Shaping a minibinder around a tryptophan

A tryptophan on one of the target's helices is the landmark of this site, with charged side chains and small alanines nearby. The target is a bacterial transcriptional activator domain-containing protein from an unclassified Aeromicrobium, possibly just one domain of it.

Target sequence: MAVLHELDRTDAVVRGRHHSEWVATLDRLRARGRDDTGLALLLECMAAAEREAWATQGVPPQEYAHRAAVIHRRRRDYAAEVEVLERWIAACPEPRDPYSRLAVRLVKARRLRDAASQARRRA

The starting binder has 64 residues and two helices: SIVEELLKFRDKAQALEKEARRRLAEALARGDKEGIAEAQKALEVLKEPREFYLSAKEEIIKSQ

Backbone model:
């Protein structure tokens, strides 16, 4: 069993726990419609996962960005959806597969954002 | 403490890398060849602070 040191865990910690330990809480917040609280926690988990991935030259889990993107899409906040998806892609050390789940979602999010922007210009 | 200073260093190194990646994305969008090359050079140089952080963290862990 590997010896865990407090310093070693600090990169990946959110409110005293490894970022992955918040997934059940994120599920409960989503199920109860507590999306503002859920987004705040998602951003903390994303930041911790990015620190962890930066330190290891790994890839942060895409799940936090996906969860945030779903909330933003439901709110029709397409700019925020594009932002969080682009954030995850930028955190990856290598080019992303254009057919991956989040890459495909990003294409649609950009189209929705652009369509909304164009509609405002016509009005 | 030494740990606090190392974490401050980590935060700075990560922030610099995030900024370099942002500059790269902007230069790519504009087709700015000079900007692309500058951002790529910055990212290459920024490998050294990251490697220093990892080595320093490992040394502290081994000493405890």
């Amino acid at each position: 069993m590997a010896v865990l040191h407090e310093l070693d865990r600090t990169d990946a910690v959110v409110r005293g726990r490894h970022h992955s330990e918040w997934v059940a809480t994120l599920d409960r917040l989503r199920a109860r419609g507590r999306d503002d609280t859920g987004l705040a926690l998602l951003l903390e988990c994303m930041a911790a996962a990015e620190r962890e991935a930066w330190a290891t030259q790994g890839v942060p889990p895409q799940e936090y960005a996906h969860r945030a993107a779903v909330i933003h899409r439901r709110r029709r906040d397409y700019a925020a959806e594009v932002e969080v998806l682009e954030r995850w892609i930028a955190a990856c050390p290598e080019p992303r597969d254009p057919y991956s789940r989040l890459a495909v979602r990003l294409v649609k999010a950009r189209r929705l954002r652009d369509a909304a922007s164009q509609a405002r210009r016509r009005a | 403490s030494i740990v606090e200073e190392l974490l401050k260093f980590r935060d700075k190194a990560q922030a610099l890398e995030k900024e370099a990646r942002r500059r790269l994305a902007e230069a790519l969008a504009r087709g700015d060849k000079e900007g692309i090359a500058e951002a790529q050079k910055a990212l290459e140089v920024l490998k050294e602070p990251r490697e220093f952080y990892l080595s320093a963290k490992e040394e502290i862990i081994k000493s405890q």

Every structure here is computed, and every verdict on binding comes from a prediction, with nothing measured. At each step a script mutates the template, meaning the best design so far, and the variant is compared with it. Mutations always refer to the binder.

1. Problem: Can p.Glu48Lys be regarded as beneficial for engaging the target? Solution: No, it is predicted to be inconsequential. Position 48, on the binder's second helix, makes no lasting contact with the target as either glutamate or lysine, which probably explains why reversing its charge matters so little. The template stays.

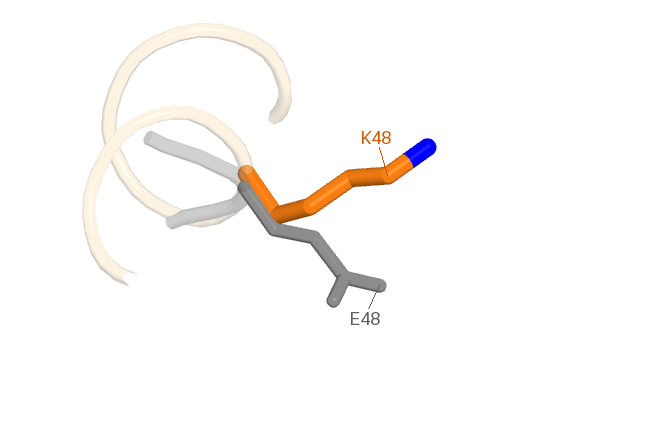
Position 48 in p.Glu48Lys, with the old side chain gray and the new one orange; target residues, blue in these close-ups, are too distant to appear here. Each close-up shows one of several predicted models, with close polar atoms joined by dashes; the discussion ignores those that don't recur across predictions.

2. Problem: Is p.Arg10Trp a favourable change for binding? Solution: No, the prediction is strongly unfavourable. From the first helix, the binder's Arg10 forms a salt bridge with target Asp11 and rests against target Trp54, despite the like charge of target Arg51 nearby. The variant has no reliable pose and is dropped. Lost charge, added bulk or both could be responsible.

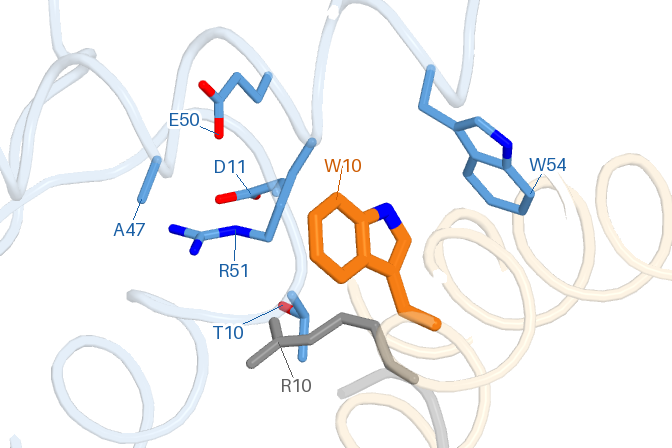
p.Arg10Trp beside target Thr10, Asp11, Ala47, Glu50, Arg51 and Trp54.

3. Problem: With p.Glu17Thr and p.Lys47Glu together, is binding stronger or weaker? Solution: Stronger, as modelled. On the first helix, the smaller Thr17 keeps glutamate's hydrogen bond and packing with target Trp54. On the second, Glu47 grazes target Gln57, where lysine had no steady partner. Elsewhere, binder Arg21 gains a hydrogen bond to the backbone of target Ala91 and packs against Cys92, while binder Arg50 gains a hydrogen bond to target Gln57. Neither mutation can be credited alone, and both enter the template.

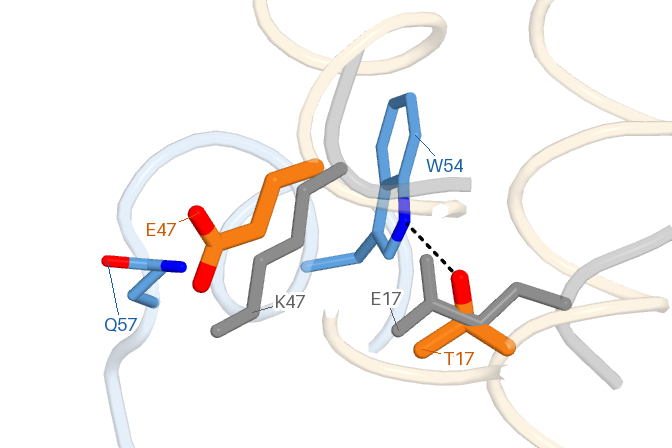
p.Glu17Thr and p.Lys47Glu with target Trp54 and Gln57.

4. Problem: Is the pairing of p.Tyr53Lys and p.Gln64His deleterious to binding? Solution: Yes, severely so in the prediction. The binder's Tyr53, on the second helix, hydrogen-bonds to target Asp11 and lays its ring against Asp11 and Trp54. Its Gln64, in the tail, touches target Leu4. The variant cannot be placed with confidence and is discarded. Losing the ring is a plausible cause, but the mutations are not tested separately.

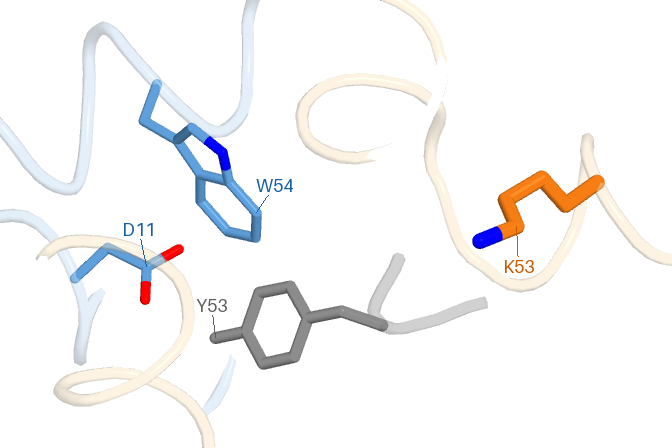
p.Tyr53Lys, laid onto the template's pose, with target Asp11 and Trp54.

5. Problem: Quick check on p.Arg50Gln with p.Leu54Lys: gain, loss or wash? Solution: A predicted loss. Both sit on the second helix. Like arginine, binder Gln50 packs on target Trp54 and Gln57 and hydrogen-bonds to Gln57, but its backbone partner shifts from target Ala55 to Trp54. Binder position 54 only brushes Ala55 either way. New contacts, from binder Arg21 to target Ala90 and binder Glu51 to target Gln57, do not rescue the pair. The blame cannot be divided, and the template stands.

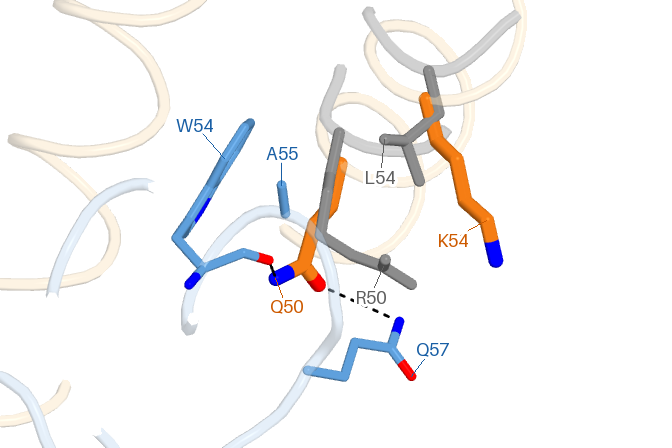
p.Arg50Gln and p.Leu54Lys near target Trp54, Ala55 and Gln57.

6. Problem: Does p.Lys18Arg benefit engagement of the target? Solution: No, the computed binding is about the same. On the first helix, the binder's Lys18 makes a salt bridge with target Glu50 but lies near the positive target Arg87. Arginine gives up that bridge and leans on target Ala90, which suggests the bridge is replaceable. The template keeps lysine.

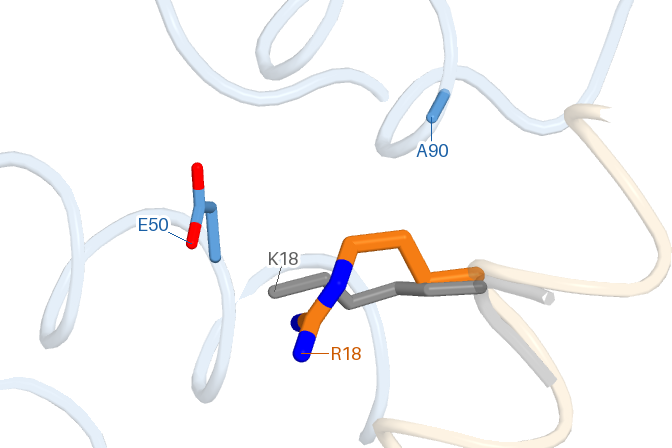
p.Lys18Arg with target Glu50 and Ala90.

7. Problem: Would you call p.Arg50Glu favourable for binding? Solution: No, it is predicted to be highly unfavourable. The binder's Arg50 packs on target Trp54 and Gln57 and hydrogen-bonds to Gln57 and the Ala55 backbone. Glutamate is shorter, negative and unable to donate hydrogen bonds, so it probably cannot take over. No trustworthy pose emerges, and arginine stays.

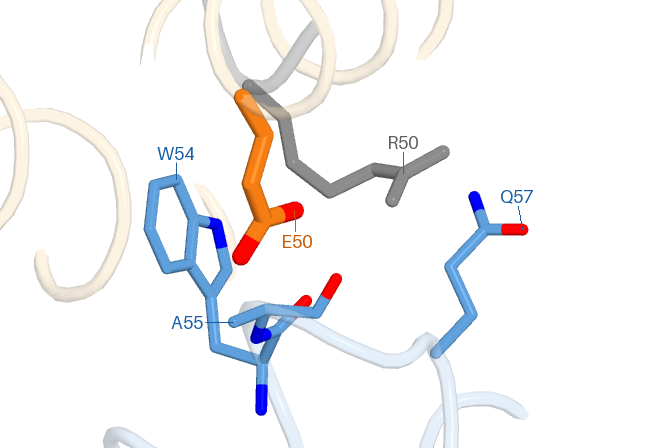
p.Arg50Glu, laid onto the template's pose, with target Trp54, Ala55 and Gln57.

8. Problem: Pick the word for binding after p.Lys57Arg: stronger or weaker? Solution: Much weaker, by prediction. Late in the second helix, the binder's Lys57 forms a salt bridge with target Asp11. Arginine keeps it and adds packing on target Leu7, while binder Arg21 reaches target Ala90 and binder Ile61 loses target Asp8. These small shifts do not account for so large a drop. Lysine remains.

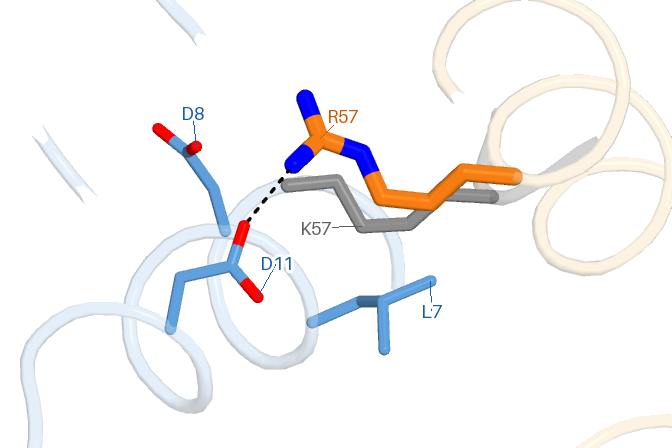
p.Lys57Arg with target Leu7, Asp8 and Asp11.

9. Problem: Are p.Leu54Ile and p.Ile60Val together deleterious? Solution: Yes, they are expected to weaken binding. Binder position 54 still just skims target Ala55. Near the end of the second helix, Val60 packs on target Leu7 as isoleucine did, but the neighbouring Ile61 loses its hold on that leucine. Thinner hydrophobic cover may be the cost, though neither mutation is isolated. Both are set aside.

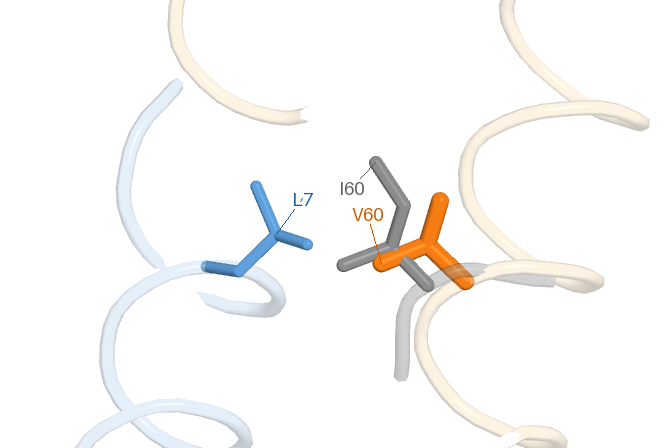
p.Ile60Val against target Leu7.

10. Problem: Is p.Lys62Phe a gain, a loss or a wash? Solution: A large predicted loss. The binder's Lys62, at the end of the second helix, has no steady contact with the target, yet phenylalanine there leaves the model without a convincing pose. The contacts offer no explanation, and the template is unchanged.

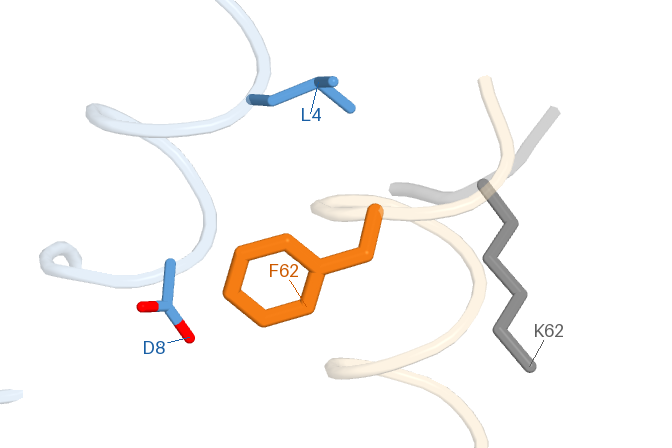
p.Lys62Phe, laid onto the template's pose, with target Leu4 and Asp8.

11. Problem: Can p.Ala13Leu be considered beneficial for binding? Solution: No, it is modelled as detrimental. The binder's Ala13 sits on the first helix against target Trp54. Leucine also packs there, and binder Val3 picks up a contact with the target's own Val3. The space beside the ring may simply suit a methyl group better than a branched chain. Alanine stays.

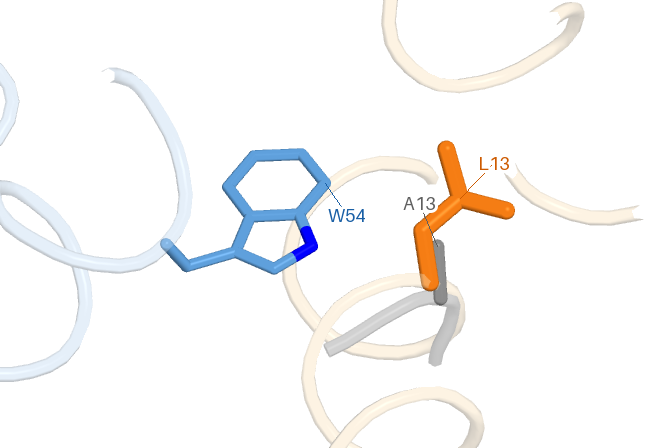
p.Ala13Leu against target Trp54.

12. Problem: Could you say whether p.Arg50Lys favours binding? Solution: It is strongly unfavourable in the model. Lysine retains the charge and the packing on target Trp54 and Gln57, but loses the hydrogen bonds to Gln57 and the Ala55 backbone. Binder Tyr53 and Ile61 lose packing on target Asp11 and Asp8 respectively, although binder Arg21 gains some on target Ala90 and Ala91. Charge alone seems insufficient here, and hydrogen bonding would fit the milder loss of the glutamine-containing variant in step 5. The template keeps arginine.

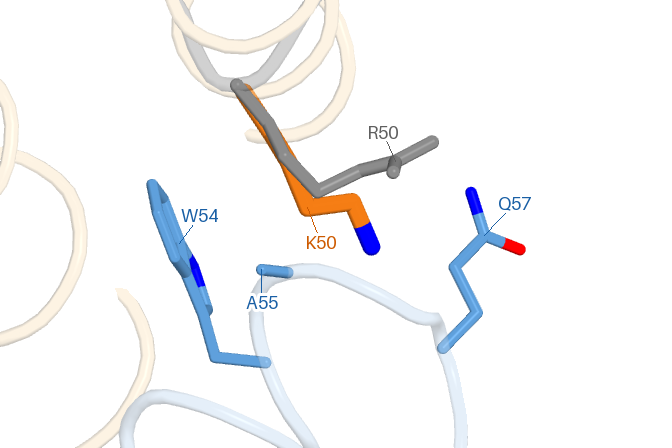
p.Arg50Lys with target Trp54, Ala55 and Gln57.

13. Problem: Does p.Gln14Val make binding stronger or weaker? Solution: Stronger, the prediction says. On the first helix, the binder's Gln14 hydrogen-bonds to the backbone of target Glu50 and packs on Arg51 and Trp54. Valine keeps only the packing. Binder Lys18 now also packs on target Glu50, while binder Arg50 loses its hydrogen bond to target Gln57. A compact nonpolar group apparently suits the ring and the arginine's hydrocarbon stem better. Val14 joins the template.

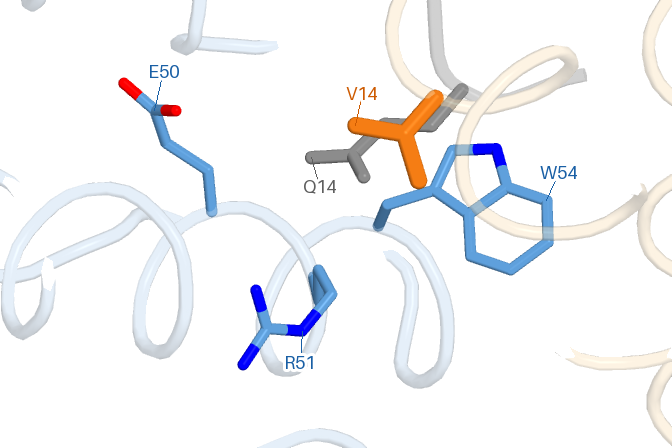
p.Gln14Val with target Glu50, Arg51 and Trp54.

14. Problem: Is p.Arg10Asp deleterious to binding? Solution: Yes, it is predicted to be very damaging. The binder's Arg10 pairs with target Asp11 and packs on Arg51 and Trp54. Aspartate might seem a match for Arg51, but it would also bring a negative charge near Asp11 and is probably too short to supply that packing. The variant finds no dependable pose and is rejected.

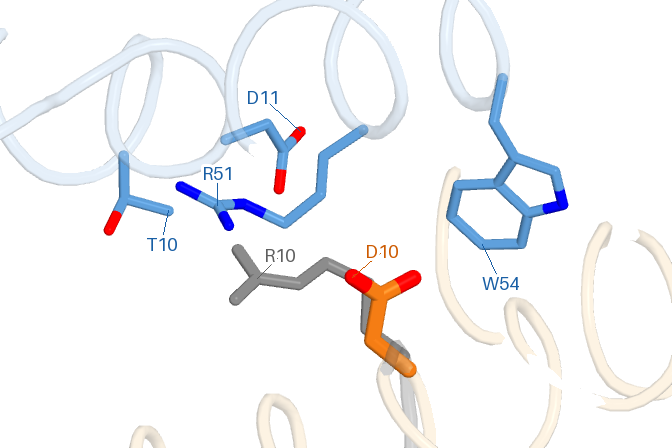
p.Arg10Asp, laid onto the template's pose, with target Thr10, Asp11, Arg51 and Trp54.

15. Problem: Quick check on p.Arg10Ala: gain, loss or wash? Solution: A heavy computed loss. Alanine adds neither bulk nor opposing charge, yet the pose is again uncertain. Taken with tryptophan and aspartate, this suggests that what matters is arginine's own contribution, its salt bridge to target Asp11 and its long packing surface. Arg10 stays.

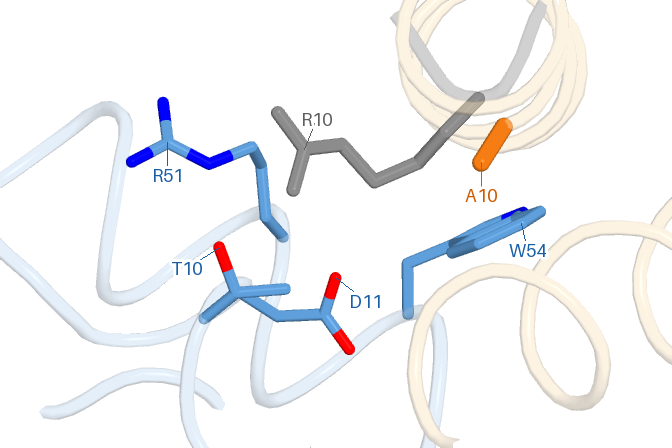
p.Arg10Ala, laid onto the template's pose, with target Thr10, Asp11, Arg51 and Trp54.

16. Problem: Can p.Lys18Met be regarded as beneficial for engaging the target? Solution: Yes, it is predicted to be beneficial. Methionine surrenders the salt bridge to target Glu50 but still packs on that residue, and extends to target Arg87, Ala90 and Ala91. Binder Ile61 loses touch with target Asp8. A flexible, uncharged chain likely suits the alanines and avoids repelling Arg87, whereas the neutral result in step 6 came with the positive charge still in place. Met18 is carried forward.

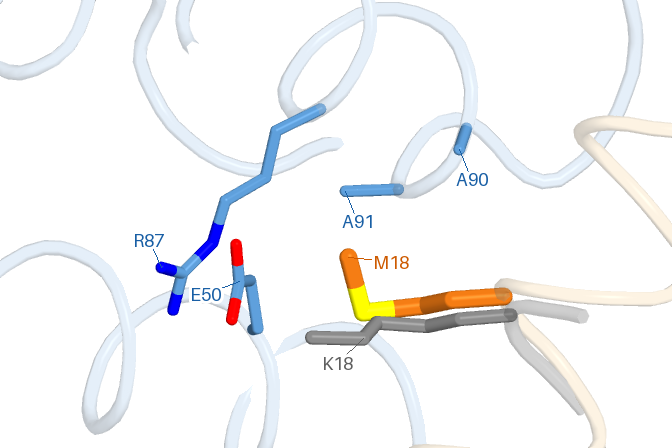
p.Lys18Met with target Glu50, Arg87, Ala90 and Ala91.

The best design overall combines p.Gln14Val, p.Glu17Thr, p.Lys18Met and p.Lys47Glu. It has a confidently modelled interface and is predicted to bind far better than the starting binder.

Final sequence: SIVEELLKFRDKAVALTMEARRRLAEALARGDKEGIAEAQKALEVLEEPREFYLSAKEEIIKSQ

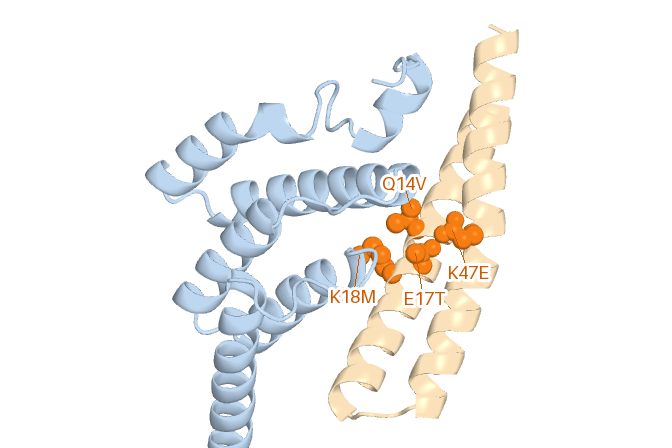
The whole final complex, with the target pale blue, the binder pale orange and the side chains that differ from the start as orange spheres.

So what does this target want? The predictions favor surrounding its Trp54 with compact binder side chains, Ala13, Val14 and Thr17, alongside the larger Arg10, Arg50 and Tyr53. Target Asp11 is met by binder Arg10, Lys57 and the hydroxyl of Tyr53, while binder Arg50 hydrogen-bonds to the target backbone at Trp54 and Ala55.

Around that centre, the models favor a flexible nonpolar residue at binder position 18, facing target Ala90 and Ala91. They retain binder Ile60 and Ile61 over target Leu7, and Glu47 hydrogen-bonded to target Gln57. Binder Arg21, Arg22 and Leu28 extend the final interface to target Pro93, Glu86 and Pro95 respectively, though none is tested by mutation.

The predictions argue against replacing binder Arg10 or Arg50, enlarging Ala13 or putting phenylalanine at position 62. They also warn against treating lysine and arginine as interchangeable: at binder positions 50 and 57, the swap keeps the charge and sharply weakens the modelled binding.